Interviewer: The target is a response regulatory domain-containing protein from Sphingobacterium.

Target sequence: MWNEKKRILVIEDNEILLSTMQFVLLREGYDLLLAKSGKEALALVSDETIDLVITDLALPFANGYEIIDRIRKSSINNEVPVIIISGYRDDNSIVEGFEVGANDYIKKPISPSELISRVRLRIGHA

Starting minibinder: VSRRGRRLRRILRRAMRRTYRYQLRLHRRLKRLRRRYLRFRAEEDADEEAEEATAEEADEVAMELFEAFAQMAKYEQMYDEAGRQ

In silico complex, binder last:
């Protein structure tokens, strides 16, 4: 099977932060889908094959836990690896994320090298 | 909200504005670096040293942006706490 670009869905409502993550991951050769809301994210999950999801926990009108739960119940991406990126400080958010199906958790501030390393661990090199 | 809480909120609001303006400056710089990098990558005879220098500078700007976002989150938390005084 031809193993071309891996596709990463990045879910983040802050346009500048989203753009920053986009550049870091795009330079490494990954193909990116961007969502600024839970609604956009769920539409993409329904229509596109996705190799990894990276999501902020605190999104307007939805929380990241609800989005992860909906992904796990989806038909085509229900087993996709999910990395949570959050500024929340307590260990309960880590536990809650894993209970709804997250696979990894990155605490802010994000470094480009840490982001790349976590992505490679889950889906390999581009 | 107490007098001390209101004063602290004014200080934090100014700090948050400065941090946001800094984020905007870095974002504009990162967009320029991205455009330059993609141009180098598309050119057949691109200067590989210039391309790598552009990527290194962009990584530095991205790290600064991530740090600024963490700082903004700290200010927002302090702002909320000051409102409970």
């Amino acid at each position: 099977m031809w193993n071309e670009k891996k596709r990463i869905l990045v879910i983040e409502d802050n346009e500048i932060l989203l753009s920053t993550m986009q550049f870091v991951l795009l330079r490494e050769g990954y193909d990116l889908l961007l969502a600024k809301s839970g609604k956009e994210a769920l539409a993409l999950v329904s229509d596109e094959t996705i190799d990894l999801v990276i999501t902020d926990l605190a999104l307007p009108f939805a929380n990241g836990y609800e989005i992860i739960d909906r992904i796990r119940k989806s038909s085509i991406n229900n087993e996709v690896p999910v990395i949570i990126i959050s500024g929340y400080r307590d260990d309960n958010s880590i536990v809650e994320g894993f209970e709804v199906g997250a696979n990894d958790y990155i605490k802010k501030p994000i470094s480009p090298s840490e982001l790349i390393s976590r992505v490679r661990l889950r889906i390999g090199h581009a | 909200v107490s007098r001390r809480g209101r004063r602290l909120r004014r200080i934090l609001r100014r700090a948050m504005r400065r941090t946001y303006r800094y984020q905007l400056r870095l974002h504009r710089r990162l967009k320029r670096l991205r455009r330059r990098y993609l141009r180098f990558r598309a050119e057949e005879d691109a200067d590989e040293e210039a391309e790598e220098a552009t990527a290194e500078e962009a990584d530095e700007v991205a790290m600064e942006l991530f740090e600024a976002f963490a700082q903004m989150a700290k200010y927002e938390q302090m702002y909320d706490e000051a409102g409970r005084q």

Designer: All structures here are predicted, and the verdicts on binding are computed from them rather than measured.

Interviewer: What do the binder mutations Y22R and K31R do in the first round?

Designer: The modelled interface improves, so both enter the working design. Neither position holds a steady target contact before or after, leaving the cause unclear. Elsewhere, binder Leu65 gains contact with target Ile16, and binder Glu67 with target Pro109.

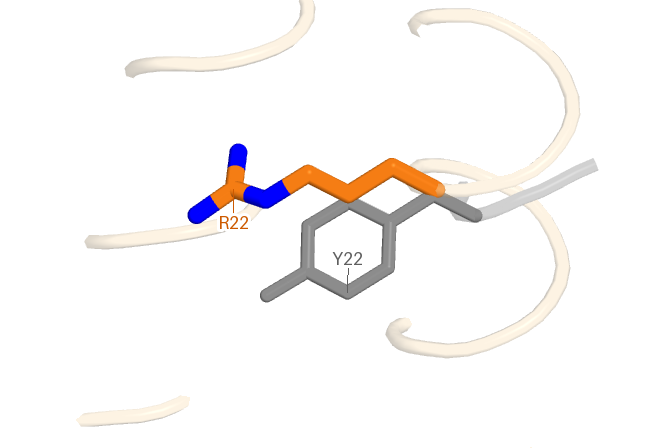
Y22R, with the old side chain gray and the new orange; target residues, otherwise blue, are too distant to appear. The close-ups each come from a single predicted structure, whose polar contacts are dashed; some don't hold up in repeat predictions, and the text doesn't count them.

Interviewer: What about L38Q?

Designer: Predicted affinity is about unchanged, and Leu38 stays. Neither side chain steadily reaches the target in this pose.

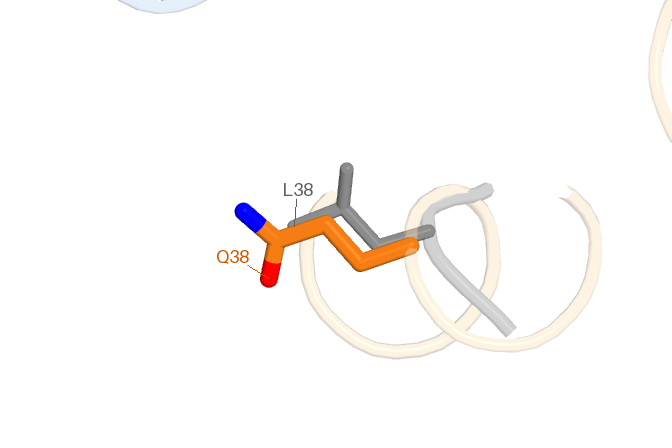
L38Q, with no target residue near enough to draw.

Interviewer: And L30A with F69Q?

Designer: The modelled interaction gets weaker, so both are dropped. Alanine loses leucine's packing against target Thr20 and Phe23. Glutamine keeps target Leu17 but loses Asn14 and Ile16. Both remove hydrophobic surface, and either could be responsible.

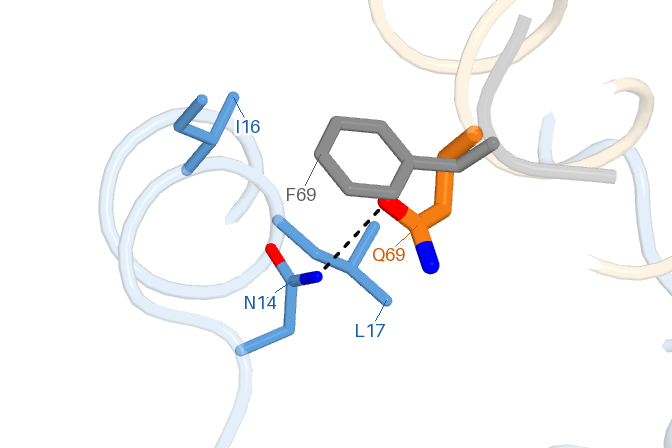
F69Q beside target Asn14, Ile16 and Leu17.

Interviewer: How do L30K and Y37M fare?

Designer: They are expected to hurt badly and are discarded. The old side chains covered target Thr20, Phe23 and Arg27, whereas the variant cannot be placed reliably. Putting lysine's charge against a hydrophobic patch is one possible cause.

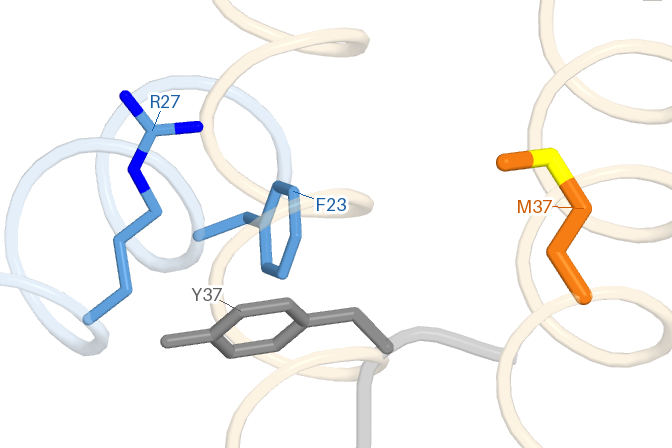
Y37M laid onto the earlier pose, with target Phe23 and Arg27.

Interviewer: What happens with Q23M?

Designer: It is expected to reduce affinity, so the binder keeps Gln23. Neither residue touches the target consistently, so local contacts don't explain this, although binder Leu65 and Glu67 lose their recently gained packing.

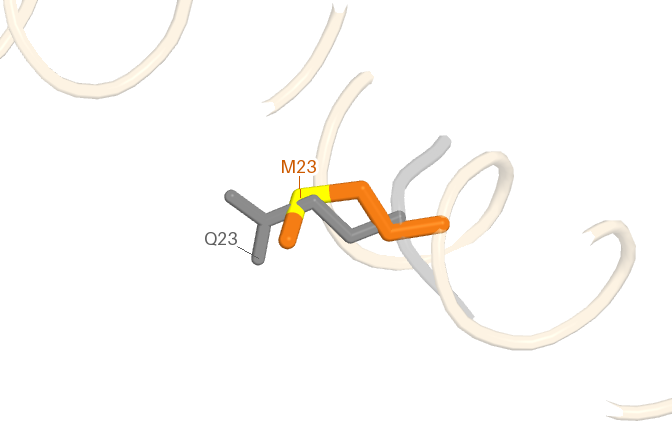
Q23M, with no target residue within drawing range.

Interviewer: Suppose the round pairs A55D with L65F?

Designer: The modelled interface deteriorates, and neither is kept. Aspartate trades alanine's packing and backbone hydrogen bond with target Arg27 for a salt bridge. Phenylalanine adds target Leu17 to Ile16 and Thr20. However, binder His27 loses its hydrogen bond to target Ser19, so the new contacts may come at the cost of the existing fit.

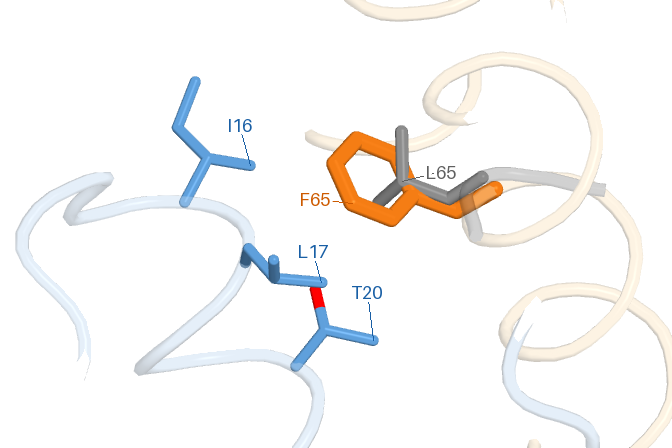
L65F with target Ile16, Leu17 and Thr20.

Interviewer: And A55L together with F66M?

Designer: That is expected to be a much weaker binder and is set aside. Leucine still lies against target Arg27, without the backbone hydrogen bond. Binder Phe66 spanned target Leu17, Thr20, Met21, Ile110 and Pro112, while methionine reaches only Ile110. The ring probably fills this hydrophobic surface better, though its effect isn't isolated.

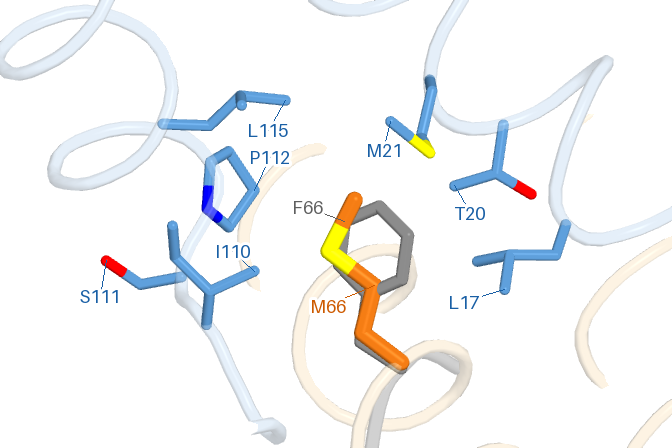
F66M among target Leu17, Thr20, Met21, Ile110, Ser111, Pro112 and Leu115.

Interviewer: What does Y37H do?

Designer: The modelled interaction gets weaker, so tyrosine stays. Histidine retains target Arg27 but loses Phe23, suggesting that the smaller, more polar ring covers that aromatic neighbour less well.

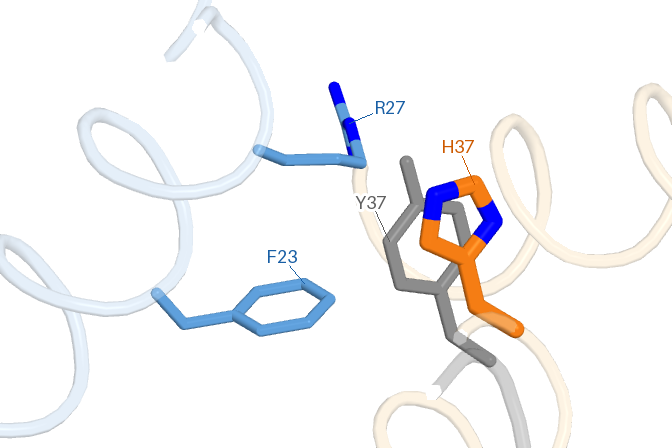
Y37H near target Phe23 and Arg27.

Interviewer: And F69R?

Designer: It is expected to reduce affinity sharply and is rejected. Phenylalanine rested on target Asn14, Ile16 and Leu17; with arginine, no dependable binding pose emerges. A charged group likely suits this largely nonpolar patch poorly.

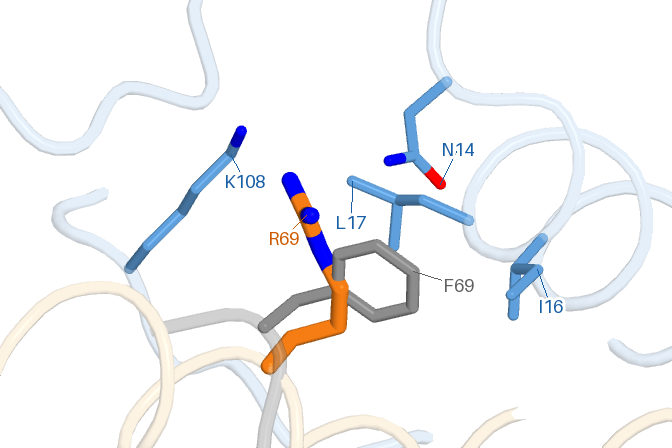
F69R with target Asn14, Ile16, Leu17 and Lys108.

Interviewer: How about L30I?

Designer: It is expected to help, and joins the working design. The contacts don't show why: isoleucine only grazes target Thr20 and Phe23, where leucine packed, and binder His27 loses its hydrogen bond to target Ser19.

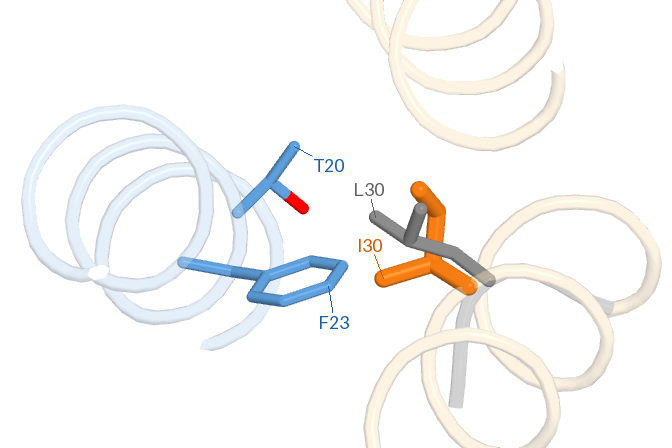
L30I beside target Thr20 and Phe23.

Interviewer: What comes of R34I with D59E?

Designer: The modelled interface improves, and both carry forward. Arginine touched only target Phe23, while isoleucine meets Ser19, Gln22 and Phe23. Glutamate gives up aspartate's salt bridge to target Arg27 and contact with Pro112, merely brushing Phe23 and Arg27.

The pose also shifts. Binder Tyr37 leaves target Phe23 and Arg27, binder Gln23 reaches target Ile16, and binder His27 engages target Glu15 and Ser19. A compact hydrophobic residue at 34 may seat the first helix better, but the two mutations can't be separated.

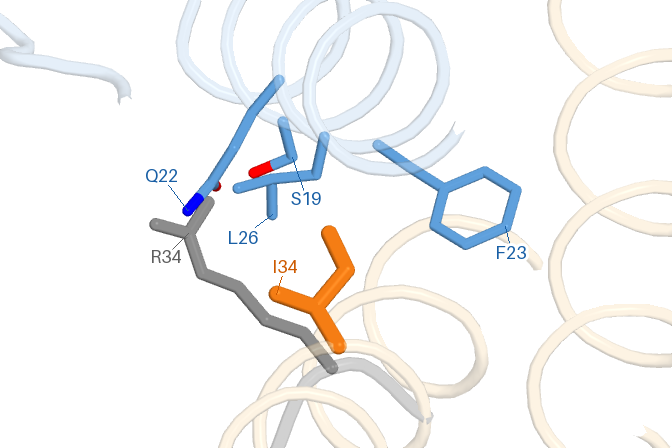
R34I, with the old binder laid onto the new pose, beside target Ser19, Gln22, Phe23 and Leu26.

Interviewer: From there, what does L38F do?

Designer: The modelled interface deteriorates markedly, so leucine remains. In the shifted pose, either residue contacts target Leu26. With phenylalanine, however, binder Ile34 loses target Ser19 and Gln22, as though the bulkier ring disturbs the helix's seating.

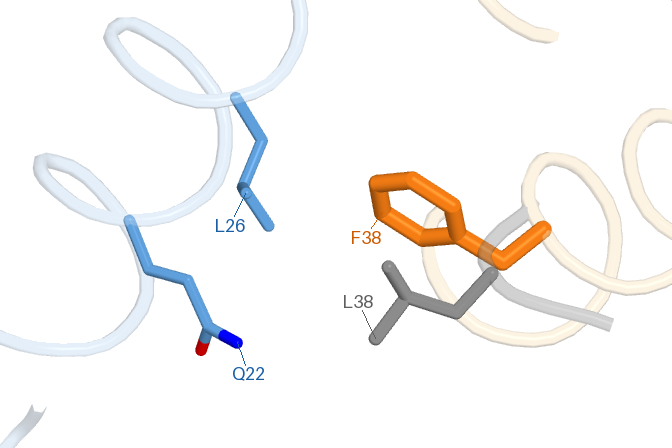
L38F with target Gln22 and Leu26.

Interviewer: And H27A plus E59D?

Designer: A much weaker binder is expected, and neither is adopted. Histidine hydrogen-bonded to target Ser19 and the backbone of Glu15; alanine keeps only the packing against Ile16. Aspartate restores the salt bridge to target Arg27, but the pose moves and binder Ile34 loses part of its footing.

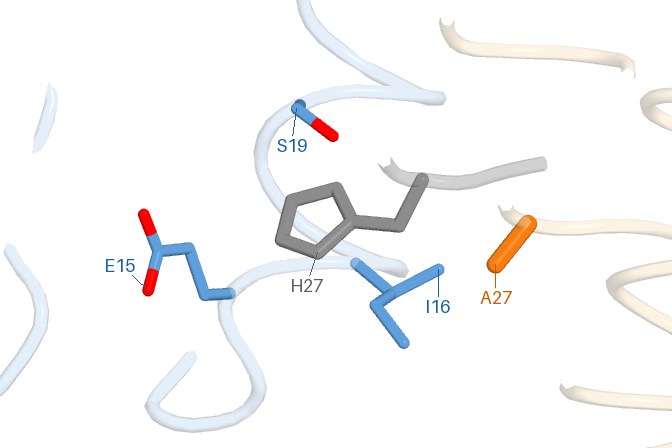
H27A facing target Glu15, Ile16 and Ser19.

Interviewer: What about A68S and G83A?

Designer: The modelled interaction holds about level, leaving the working design as it is. Neither position has a lasting target contact, before or after. Binder Glu59 gains a salt bridge to target Arg27 without evident benefit.

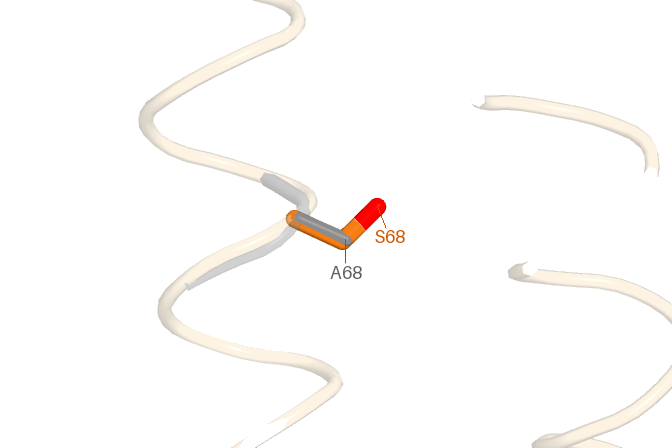
A68S, with no target residue close enough to show.

Interviewer: How does a round with Q23W and H27Y go?

Designer: The pair is expected to hurt greatly and is dropped. Tryptophan touches target Ile16, as glutamine did. Tyrosine packs against target Glu15, Ile16 and Ser19 and hydrogen-bonds to Glu15, but lacks histidine's bonds to that residue's backbone and to Ser19. Its length may not suit that geometry, though tryptophan's bulk could also matter.

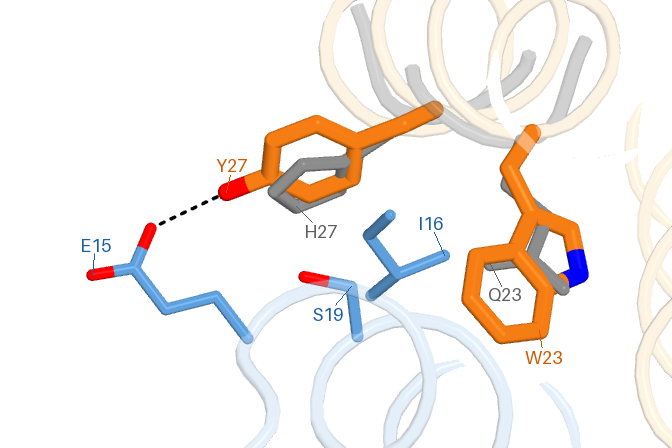
H27Y and Q23W with target Glu15, Ile16 and Ser19.

Interviewer: And H27A paired with A46S?

Designer: The modelled interaction gets weaker, so neither stays. Alanine again keeps target Ile16 and forfeits the hydrogen bonds. Binder position 46 sits in a loop without steady target contact, making the missing histidine the likelier cause.

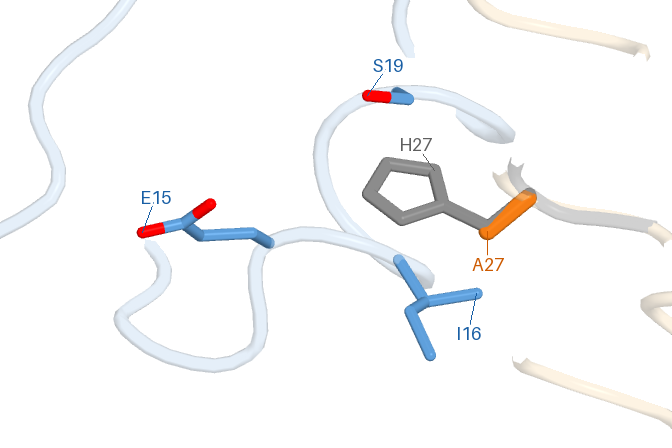
H27A alongside target Glu15, Ile16 and Ser19.

Interviewer: What do Q23L and F69L give?

Designer: Expected affinity is much the same, so the working design stands. Binder position 23 still touches target Ile16. At 69, leucine holds target Leu17 but loses Ile16 and Thr20. New packing of binder Ile30 and Tyr37 against target Phe23 may compensate.

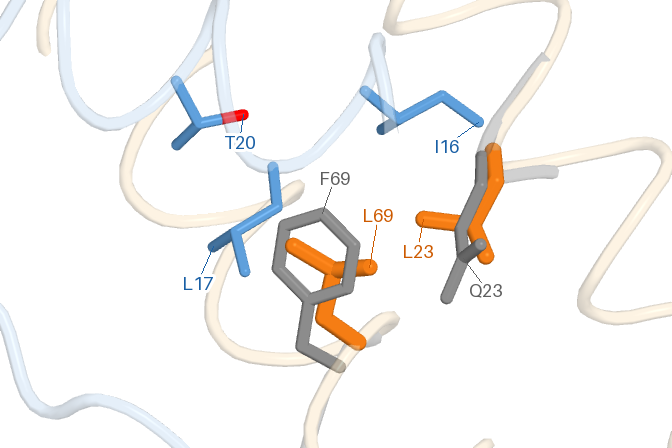
F69L and Q23L near target Ile16, Leu17 and Thr20.

Interviewer: And I34Q with A55R?

Designer: The modelled interface deteriorates severely, and both are discarded. Glutamine keeps target Phe23 but loses Ser19 and Gln22. Arginine scarcely reaches target Arg27, where alanine packed. Lost hydrophobic fit and repulsion between like charges are both plausible causes.

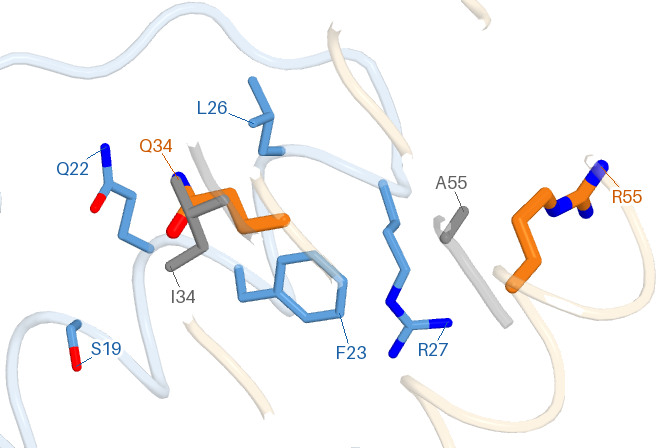
I34Q and A55R with target Ser19, Gln22, Phe23, Leu26 and Arg27.

Interviewer: What about R41Q with A68S?

Designer: The modelled interface is about as good as before, and neither is taken up. Glutamine removes a positive charge near target Lys5 but loses arginine's hydrogen bond to the backbone of target Leu26, so the effects may cancel. Binder position 68 still makes no steady contact.

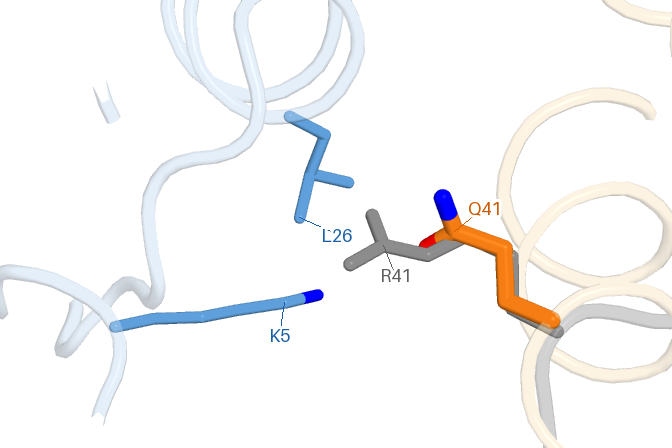
R41Q beside target Lys5 and Leu26.

Interviewer: Which design comes out best overall?

Designer: The one carrying Y22R, L30I, K31R, R34I and D59E. It is expected to be a much stronger binder than the start, and its interface is predicted with confidence.

Its sequence: VSRRGRRLRRILRRAMRRTYRRQLRLHRRIRRLIRRYLRFRAEEDADEEAEEATAEEAEEVAMELFEAFAQMAKYEQMYDEAGRQ

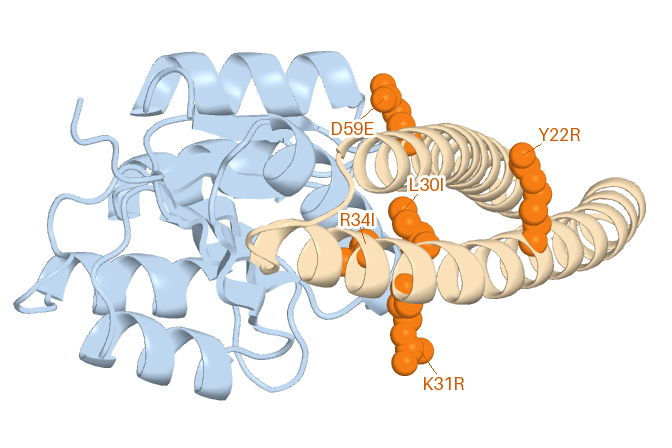
The whole final complex, with the target pale blue, the binder pale orange and side chains that differ from the start as orange spheres.

Interviewer: So what does this target want from a binder?

Designer: The predictions favor hydrophobic packing along the target helix from Ile16 to Leu26, bordered by polar contacts. On the binder's second helix, Phe66 bridges target Thr20 and Val24 to Ile110 and Pro112, while binder Phe69 covers target Ile16, Leu17 and Thr20. An aromatic ring looks preferable at 66 and a nonpolar side chain at 69, where leucine is tolerated alongside Q23L.

On the binder's first helix, they favor aliphatic residues of moderate size: isoleucine at 30, probably isoleucine at 34, and leucine at 38. Binder His27 supplies hydrogen bonds to target Ser19 and the Glu15 backbone. At the edges, the binder's small Ala55 and acidic Glu52 meet target Arg27, and its Asp80 meets target Tyr88 and Arg89, though neither acid is tested by mutation.

The predictions argue against arginine at binder position 69 and phenylalanine at 38. Less directly, paired mutations warn against replacing His27, or putting lysine at 30, glutamine at 34 or larger residues at 55. An extra salt bridge to target Arg27 is not expected to make up for lost packing and hydrogen bonds.